Side-chain swaps in an antibody against a clostridial acetyltransferase domain protein

The target was a GCN5-related N-acetyltransferase domain protein from Clostridium sp.

Target sequence: MIKVDIVFRKAKVIDLDGINTLIGDVFKHHLDEVNNNLDMFNLVGVHNNIVVAHLYVTKIYNAITKENWYKIDDLCVKEGYRGLGIGTKLLEKLDQVAKSDNISYLELTSNKKRCAAHKLYQKNNFKIIETDLFRKEIN

Starting antibody Fv, numbered sequentially along each chain: VH: EVQLQQSGAELVRPGALVKLSCKASGFSIINNLMHWVKQRPEQGLEWIGWIYTKLGKIIYDPRFRGKASITADTSSNTAYLQLSSLTSEDAAVYYCATLDLPPPEPKAYWGQGTTLTVSA VL: DIQMTQSPSSLFASLGGKVTITCKASQDIDYDLAWFQHKPGKGPRLLIHYASNLQPGIPSRFSGSGSGRDYSFSISNLEPEDIATYYCLQDDRLYTFGGGTKLEIK

Backbone model:
Amino acid sequence: MIKVDIVFRKAKVIDLDGINTLIGDVFKHHLDEVNNNLDMFNLVGVHNNIVVAHLYVTKIYNAITKENWYKIDDLCVKEGYRGLGIGTKLLEKLDQVAKSDNISYLELTSNKKRCAAHKLYQKNNFKIIETDLFRKEIN
Amino acid sequence: EVQLQQSGAELVRPGALVKLSCKASGFSIINNLMHWVKQRPEQGLEWIGWIYTKLGKIIYDPRFRGKASITADTSSNTAYLQLSSLTSEDAAVYYCATLDLPPPEPKAYWGQGTTLTVSA
Amino acid sequence: DIQMTQSPSSLFASLGGKVTITCKASQDIDYDLAWFQHKPGKGPRLLIHYASNLQPGIPSRFSGSGSGRDYSFSISNLEPEDIATYYCLQDDRLYTFGGGTKLEIK
């Protein structure tokens, strides 16, 4: 039996290459820096010094509702590490951070075709919000 | 095997400028944060800043901006700390270090320290 | 940004005894805390990282614990070699040392 010990923690600048390998493979995304501050941070899962899980957090304040919330981007688990409950453990770490920061709710968007990701979110008490996302390009 | 070899003791006059060096062996400074730490007699340790040459990034504790300048030369695998407008408050032992403390495999390697004396 | 309050600033203890040192952060640092031993003429020595993880080669009589803002470090079965100054270091946001604890053994 292979025992998988994964550390879930805030990312540091030294994790940047591992993050970029992972989010580049899954999303074709690239991150120029890791900044741990009150308004944004990354969480990683690390196994044998390899980044095997990631999510990016933006803290948002809505002055109308007077609520702080976290927007999650680029949540993913490395191929070969999926199906081991790693995504759940990453979200559990985020729940701990969010509680400590008095966050009202977490939100994300996900492509409707990503069925495994949707199962993960629903298992972790995310609910589908019945609304449309509109985007306007400004050039 | 892993070593951080710092330059020798310095005796300088107030108002002068000094550049301390820290040569790494056993690893490449390109992929590691290189830190500088100050320790005055009878005082605690103070973090000055780090350089990460892979990203071209340098971060300072705000109390050392304008006093300290951290640079590196990747071809010689050496980090530098430059201190300007020296006063008696700058007399201290200065350490370079690698401080990669997150789990699962932390690294903490320190140089032997460089004593800086500022004579009146 | 993050302040670290280390207590006490100095300690006297007996050989074979036990001491406990505390560090309190000005905000939650999520286990990003290390403990160092510093003796004159040498660079500091990492004892514990991530609040409680003992470094290889460090005797098990050294231990760390804590979470959130409150962290503790203990040495049991004190030996003469333990005479040193001890520091906590947070690395959650930048790097901040605690003020240090000078340990003397009578």

All structures and binding changes described here were computed, and none was measured.

The first candidate combined heavy-chain P104V with light-chain R93W, and predicted binding was much weaker. Pro104, in CDR-H3, had rested against target Val7 and Val46, while Arg93, in CDR-L3, had only grazed target Asn36, Asn37 and Leu38. The pair could not be placed reliably on the target, and neither swap could be singled out as the cause.

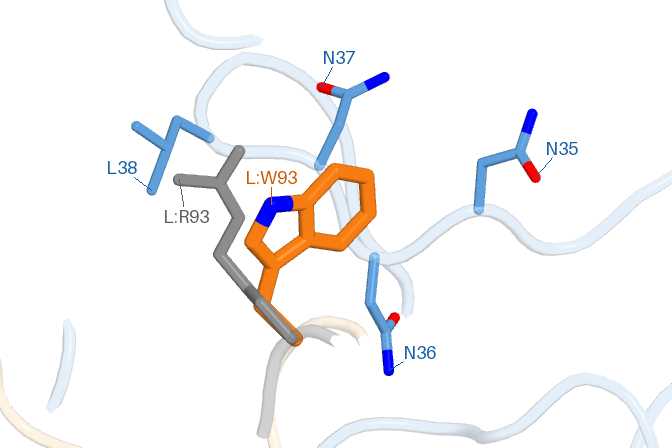
Light-chain R93W, with the old side chain in gray, the new one in orange, and target Asn35, Asn36, Asn37 and Leu38 in blue. Here and below, any dashes link polar atoms that lie close in one sampled model; the description keeps to bonds found in a majority of the models.

Heavy-chain P102L, on its own, weakened predicted binding sharply. Pro102 had lain against target Arg9 and Lys12, and with leucine no dependable binding arrangement emerged. Proline is compact and restricts the backbone, so the swap may have crowded the site or loosened CDR-H3.

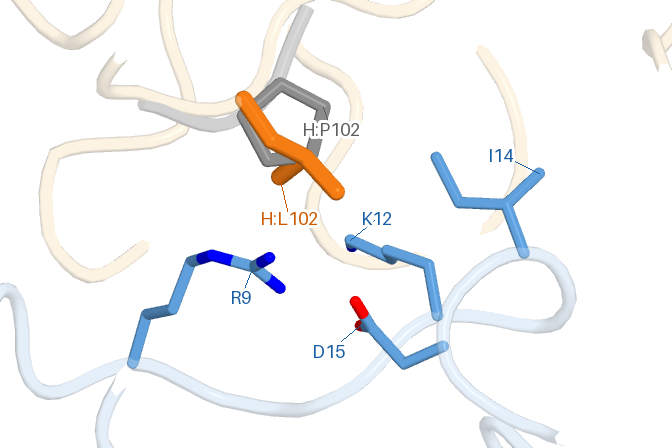
Heavy-chain P102L with target Arg9, Lys12, Ile14 and Asp15.

With heavy-chain P104D, predicted binding was weaker. Aspartate left the two target valines and only brushed target Asn49. Heavy-chain Pro102 lost contact with target Lys12, and Pro103 lost its backbone hydrogen bond to target Arg9. New contacts, including a salt bridge from light-chain Asp91 to Lys12, did not compensate, suggesting that proline supported its neighbours as well as covering a nonpolar patch.

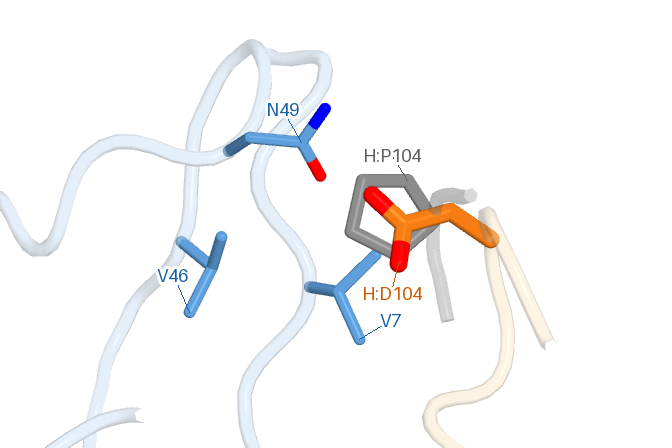
Heavy-chain P104D with target Val7, Val46 and Asn49.

Heavy-chain E105K left predicted binding about the same. The CDR-H3 glutamate had hydrogen-bonded to target Asn49, which lysine hardly reached, while light-chain Arg93 gained contact with target Asn37. Tolerance of a charge reversal suggested that this hydrogen bond contributed little. The starting design remained the parent sequence.

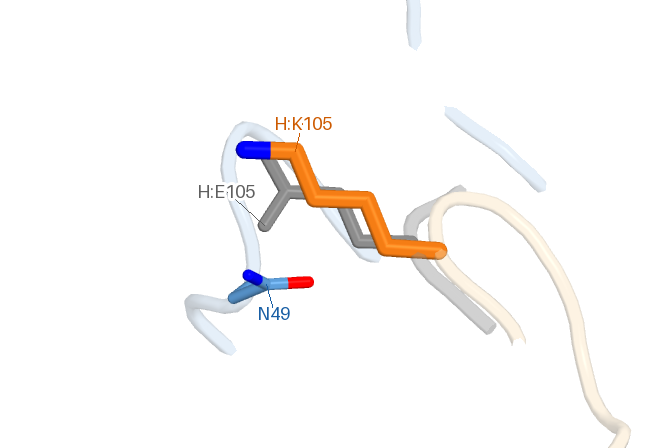
Heavy-chain E105K with target Asn49.

Pairing heavy-chain P104D with light-chain D32F gave weaker predicted binding. This time Asp104 formed a salt bridge with target Arg9 and touched Val46. In CDR-L1, Phe32 replaced a salt bridge to target Lys12 with packing against Arg9, Lys10 and Lys12. The same Pro102 and Pro103 contacts disappeared as with P104D alone, again pointing to a disturbed CDR-H3.

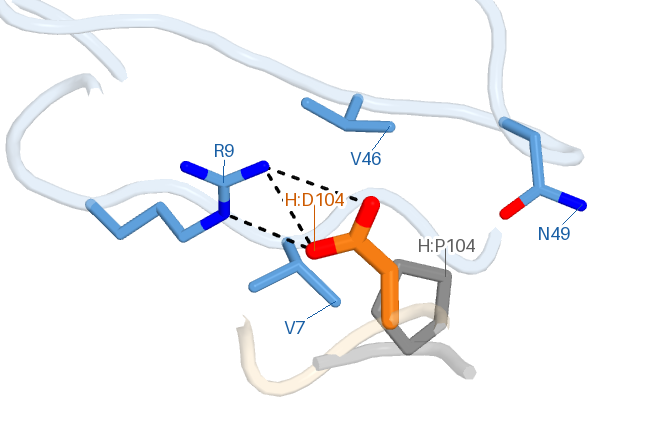
Heavy-chain P104D with target Val7, Arg9, Val46 and Asn49.

Light-chain D32F by itself made predicted binding stronger. The ring gave up the aspartate's salt bridge and lay against target Lys10 and Lys12, while light-chain Asp91 and Asp92 gained backbone hydrogen bonds to Lys12. Lysine carries its charge at the end of a hydrocarbon stem, and covering such stems was plausibly worth more than one ion pair. This candidate became the parent sequence.

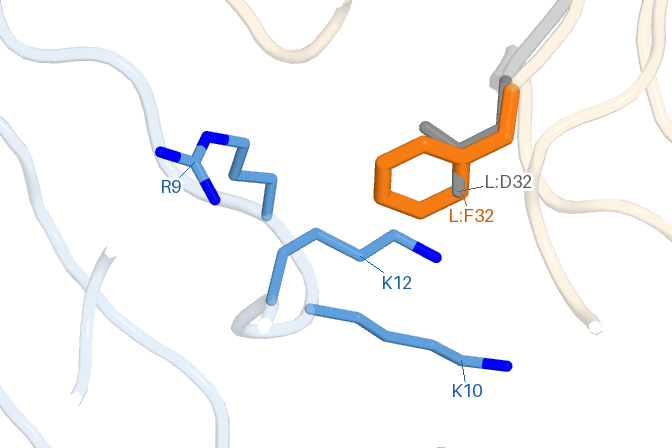
Light-chain D32F with target Arg9, Lys10 and Lys12.

Predicted binding was weaker after light-chain D30E. Asp30, in CDR-L1, had made a salt bridge to Lys93 and a hydrogen bond to Gln96 on a target helix. Glutamate rested on target Lys10 instead, and light-chain Asp28 lost its hydrogen bond to target Ser100. The charge was unchanged, so side-chain length appeared to matter.

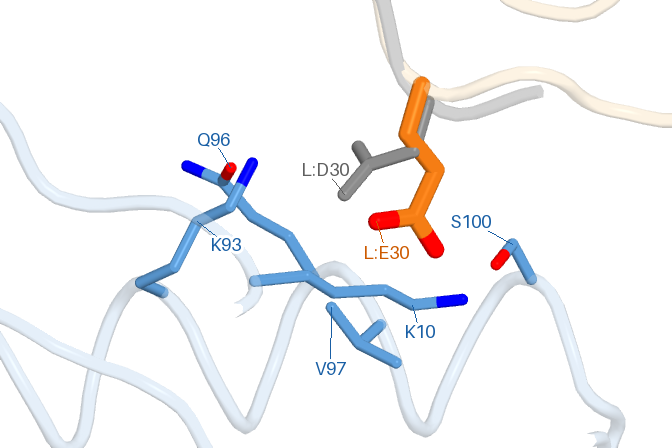
Light-chain D30E with target Lys10, Lys93, Gln96, Val97 and Ser100.

A candidate carrying heavy-chain L55M and light-chain D30G had far weaker predicted binding. Met55, in CDR-H2, kept the leucine's contact with target Leu16 and added Val13. Glycine, however, made no lasting contact, and the bonds to target Lys93, Gln96 and Ser100 all vanished. Losing hold of that helix was a likely cause, although the two swaps were not separated.

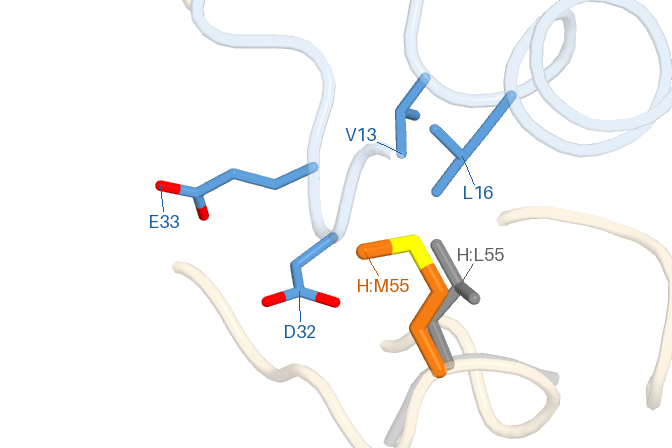
Heavy-chain L55M with target Val13, Leu16, Asp32 and Glu33.

Light-chain D30N led to weaker predicted binding. Asparagine is close to aspartate in size but uncharged, and it settled against target Lys10 instead of bonding to Lys93 and Gln96. Together with the glutamate result, this implied that the position needed both a negative charge and a short reach.

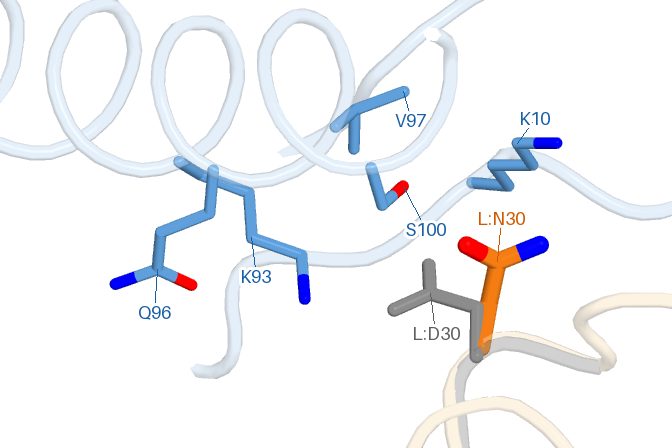
Light-chain D30N with target Lys10, Lys93, Gln96, Val97 and Ser100.

When light-chain F32M and R93G were combined, predicted binding became much weaker. Methionine kept the contact with target Lys12 but not Lys10. In the parent sequence, Arg93 had hydrogen-bonded to the backbone of target Asn36 and leaned on Leu38, whereas glycine only skimmed Lys12 and Asn36. Light-chain Asp92 lost its backbone bond to Lys12, and CDR-H3 lost packing on target Val46 and Asn49. Either swap could have contributed.

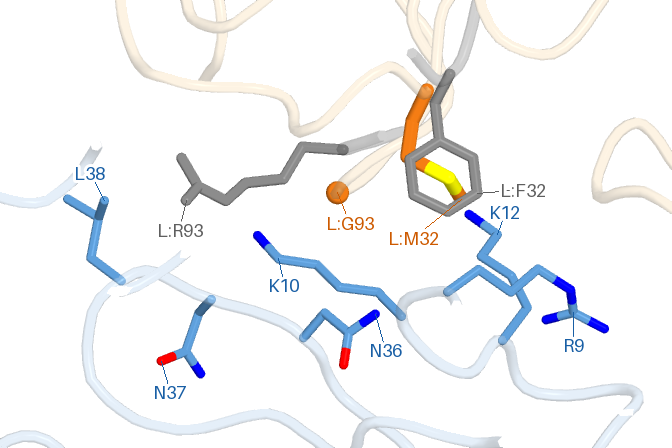
Light-chain F32M and R93G with target Arg9, Lys10, Lys12, Asn36, Asn37 and Leu38.

Heavy-chain E105Y together with light-chain F32N weakened predicted binding. Tyrosine lost the hydrogen bond to target Asn49, and Asn32 scarcely met target Lys12. The backbone bond from light-chain Asp92 to Lys12 disappeared again. Since position 105 had tolerated lysine, removal of the phenylalanine ring was the likelier cause, though this remained an inference.

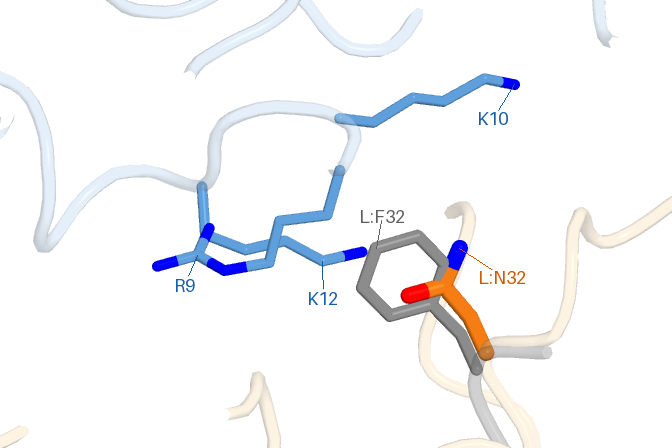
Light-chain F32N with target Arg9, Lys10 and Lys12.

For heavy-chain W50R, predicted binding was weaker than for the parent sequence. The CDR-H2 tryptophan had packed against target Val13, with which arginine made only glancing contact. A flexible, charged side chain was probably a poor substitute for a broad ring beside this nonpolar residue.

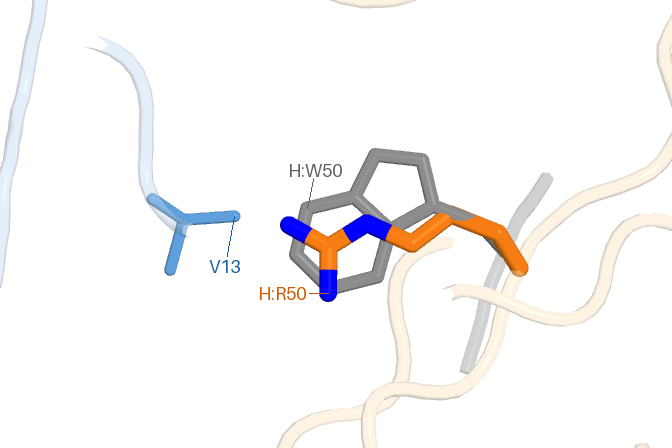
Heavy-chain W50R with target Val13.

The light-chain swaps D30K and D92S together gave much weaker predicted binding. Asp30 had paired with target Lys93, while Asp92 had formed a salt bridge with target Lys10 and hydrogen bonds with Lys12 and Asn36. No reliable complex was obtained. Removing two acids and adding a lysine plausibly worked against this positively charged surface.

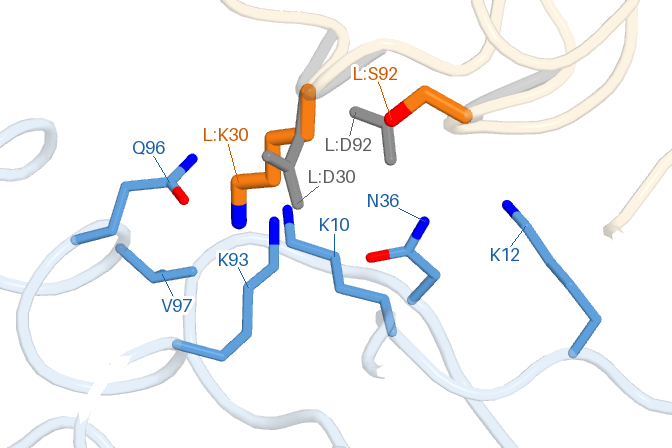
Light-chain D30K and D92S, laid onto the parent sequence's pose, with target Lys10, Lys12, Asn36, Lys93, Gln96 and Val97.

Heavy-chain D100R with P106A produced stronger predicted binding. In CDR-H3, Arg100 kept the aspartate's contact with target Ile14 and added a hydrogen bond to Asn49, against which heavy-chain Glu105 no longer packed. Position 106 had no steady contact before or after. Arginine's longer reach offered one explanation, but alanine might also have helped by relaxing the loop. Both swaps joined D32F in the parent sequence.

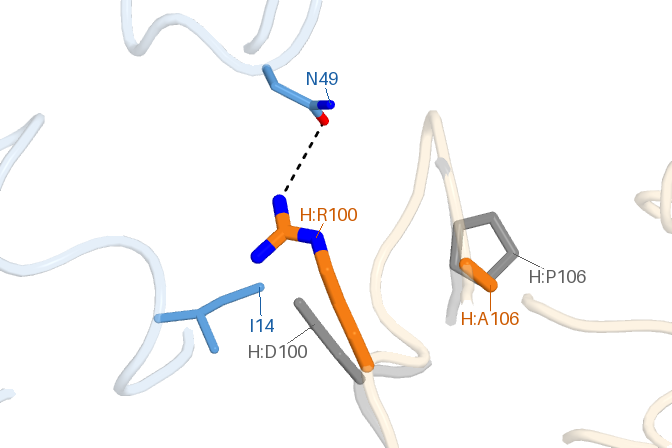
Heavy-chain D100R and P106A with target Ile14 and Asn49.

With light-chain Y50L and D92S, predicted binding was far weaker. Tyr50, in CDR-L2, had only lightly touched target Phe8, Arg9 and Lys93, whereas Asp92 had formed salt bridges with both Lys10 and Lys12. The candidate found no trustworthy placement. D92S had now appeared in two such pairs, which cast suspicion on the loss of that acid without isolating it.

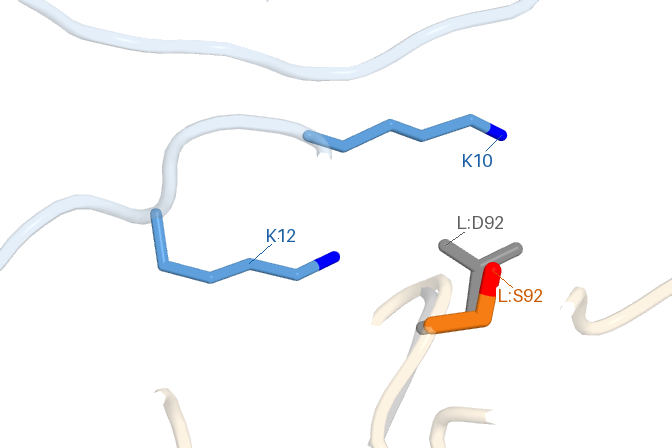
Light-chain D92S, laid onto the parent sequence's pose, with target Lys10 and Lys12.

The best design overall carried light-chain D32F and heavy-chain D100R and P106A. Its predicted binding was much stronger than that of the starting design, and its interface was modelled with confidence.

Final sequence: VH: EVQLQQSGAELVRPGALVKLSCKASGFSIINNLMHWVKQRPEQGLEWIGWIYTKLGKIIYDPRFRGKASITADTSSNTAYLQLSSLTSEDAAVYYCATLRLPPPEAKAYWGQGTTLTVSA VL: DIQMTQSPSSLFASLGGKVTITCKASQDIDYFLAWFQHKPGKGPRLLIHYASNLQPGIPSRFSGSGSGRDYSFSISNLEPEDIATYYCLQDDRLYTFGGGTKLEIK

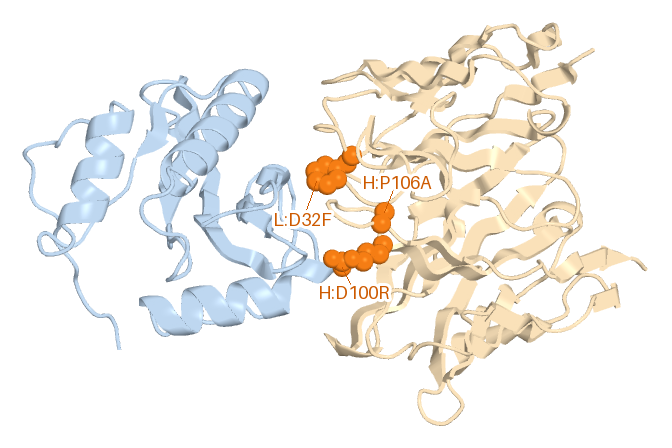
The whole final complex, with the target in pale blue, the antibody in pale orange, and side chains that differ from the start as orange spheres.

Against this target, the predictions favored a mixture of packing and well-placed charge. Target Arg9, Lys10 and Lys12 were best met by an aromatic ring at light-chain 32, with Asp92 alongside to pair with the lysines. Target Lys93 called for the short acid at light-chain 30, where neither glutamate nor asparagine served as well.

In the heavy chain, the predictions favored keeping prolines 102 to 104 against target Val7, Arg9, Lys12 and Val46, and tryptophan at 50 against Val13. Leu33 and Tyr52 also covered Val13, and Lys54 and Lys57 paired with target Asp17 and Glu33, but these four were never varied. Arg100, reaching target Ile14 and Asn49, was favored in company with Ala106, while position 105 accepted either charge. The changes to avoid were replacing Pro102 or Pro104, putting a charge in place of Trp50, and stripping the acids from light-chain 30 and, probably, 92.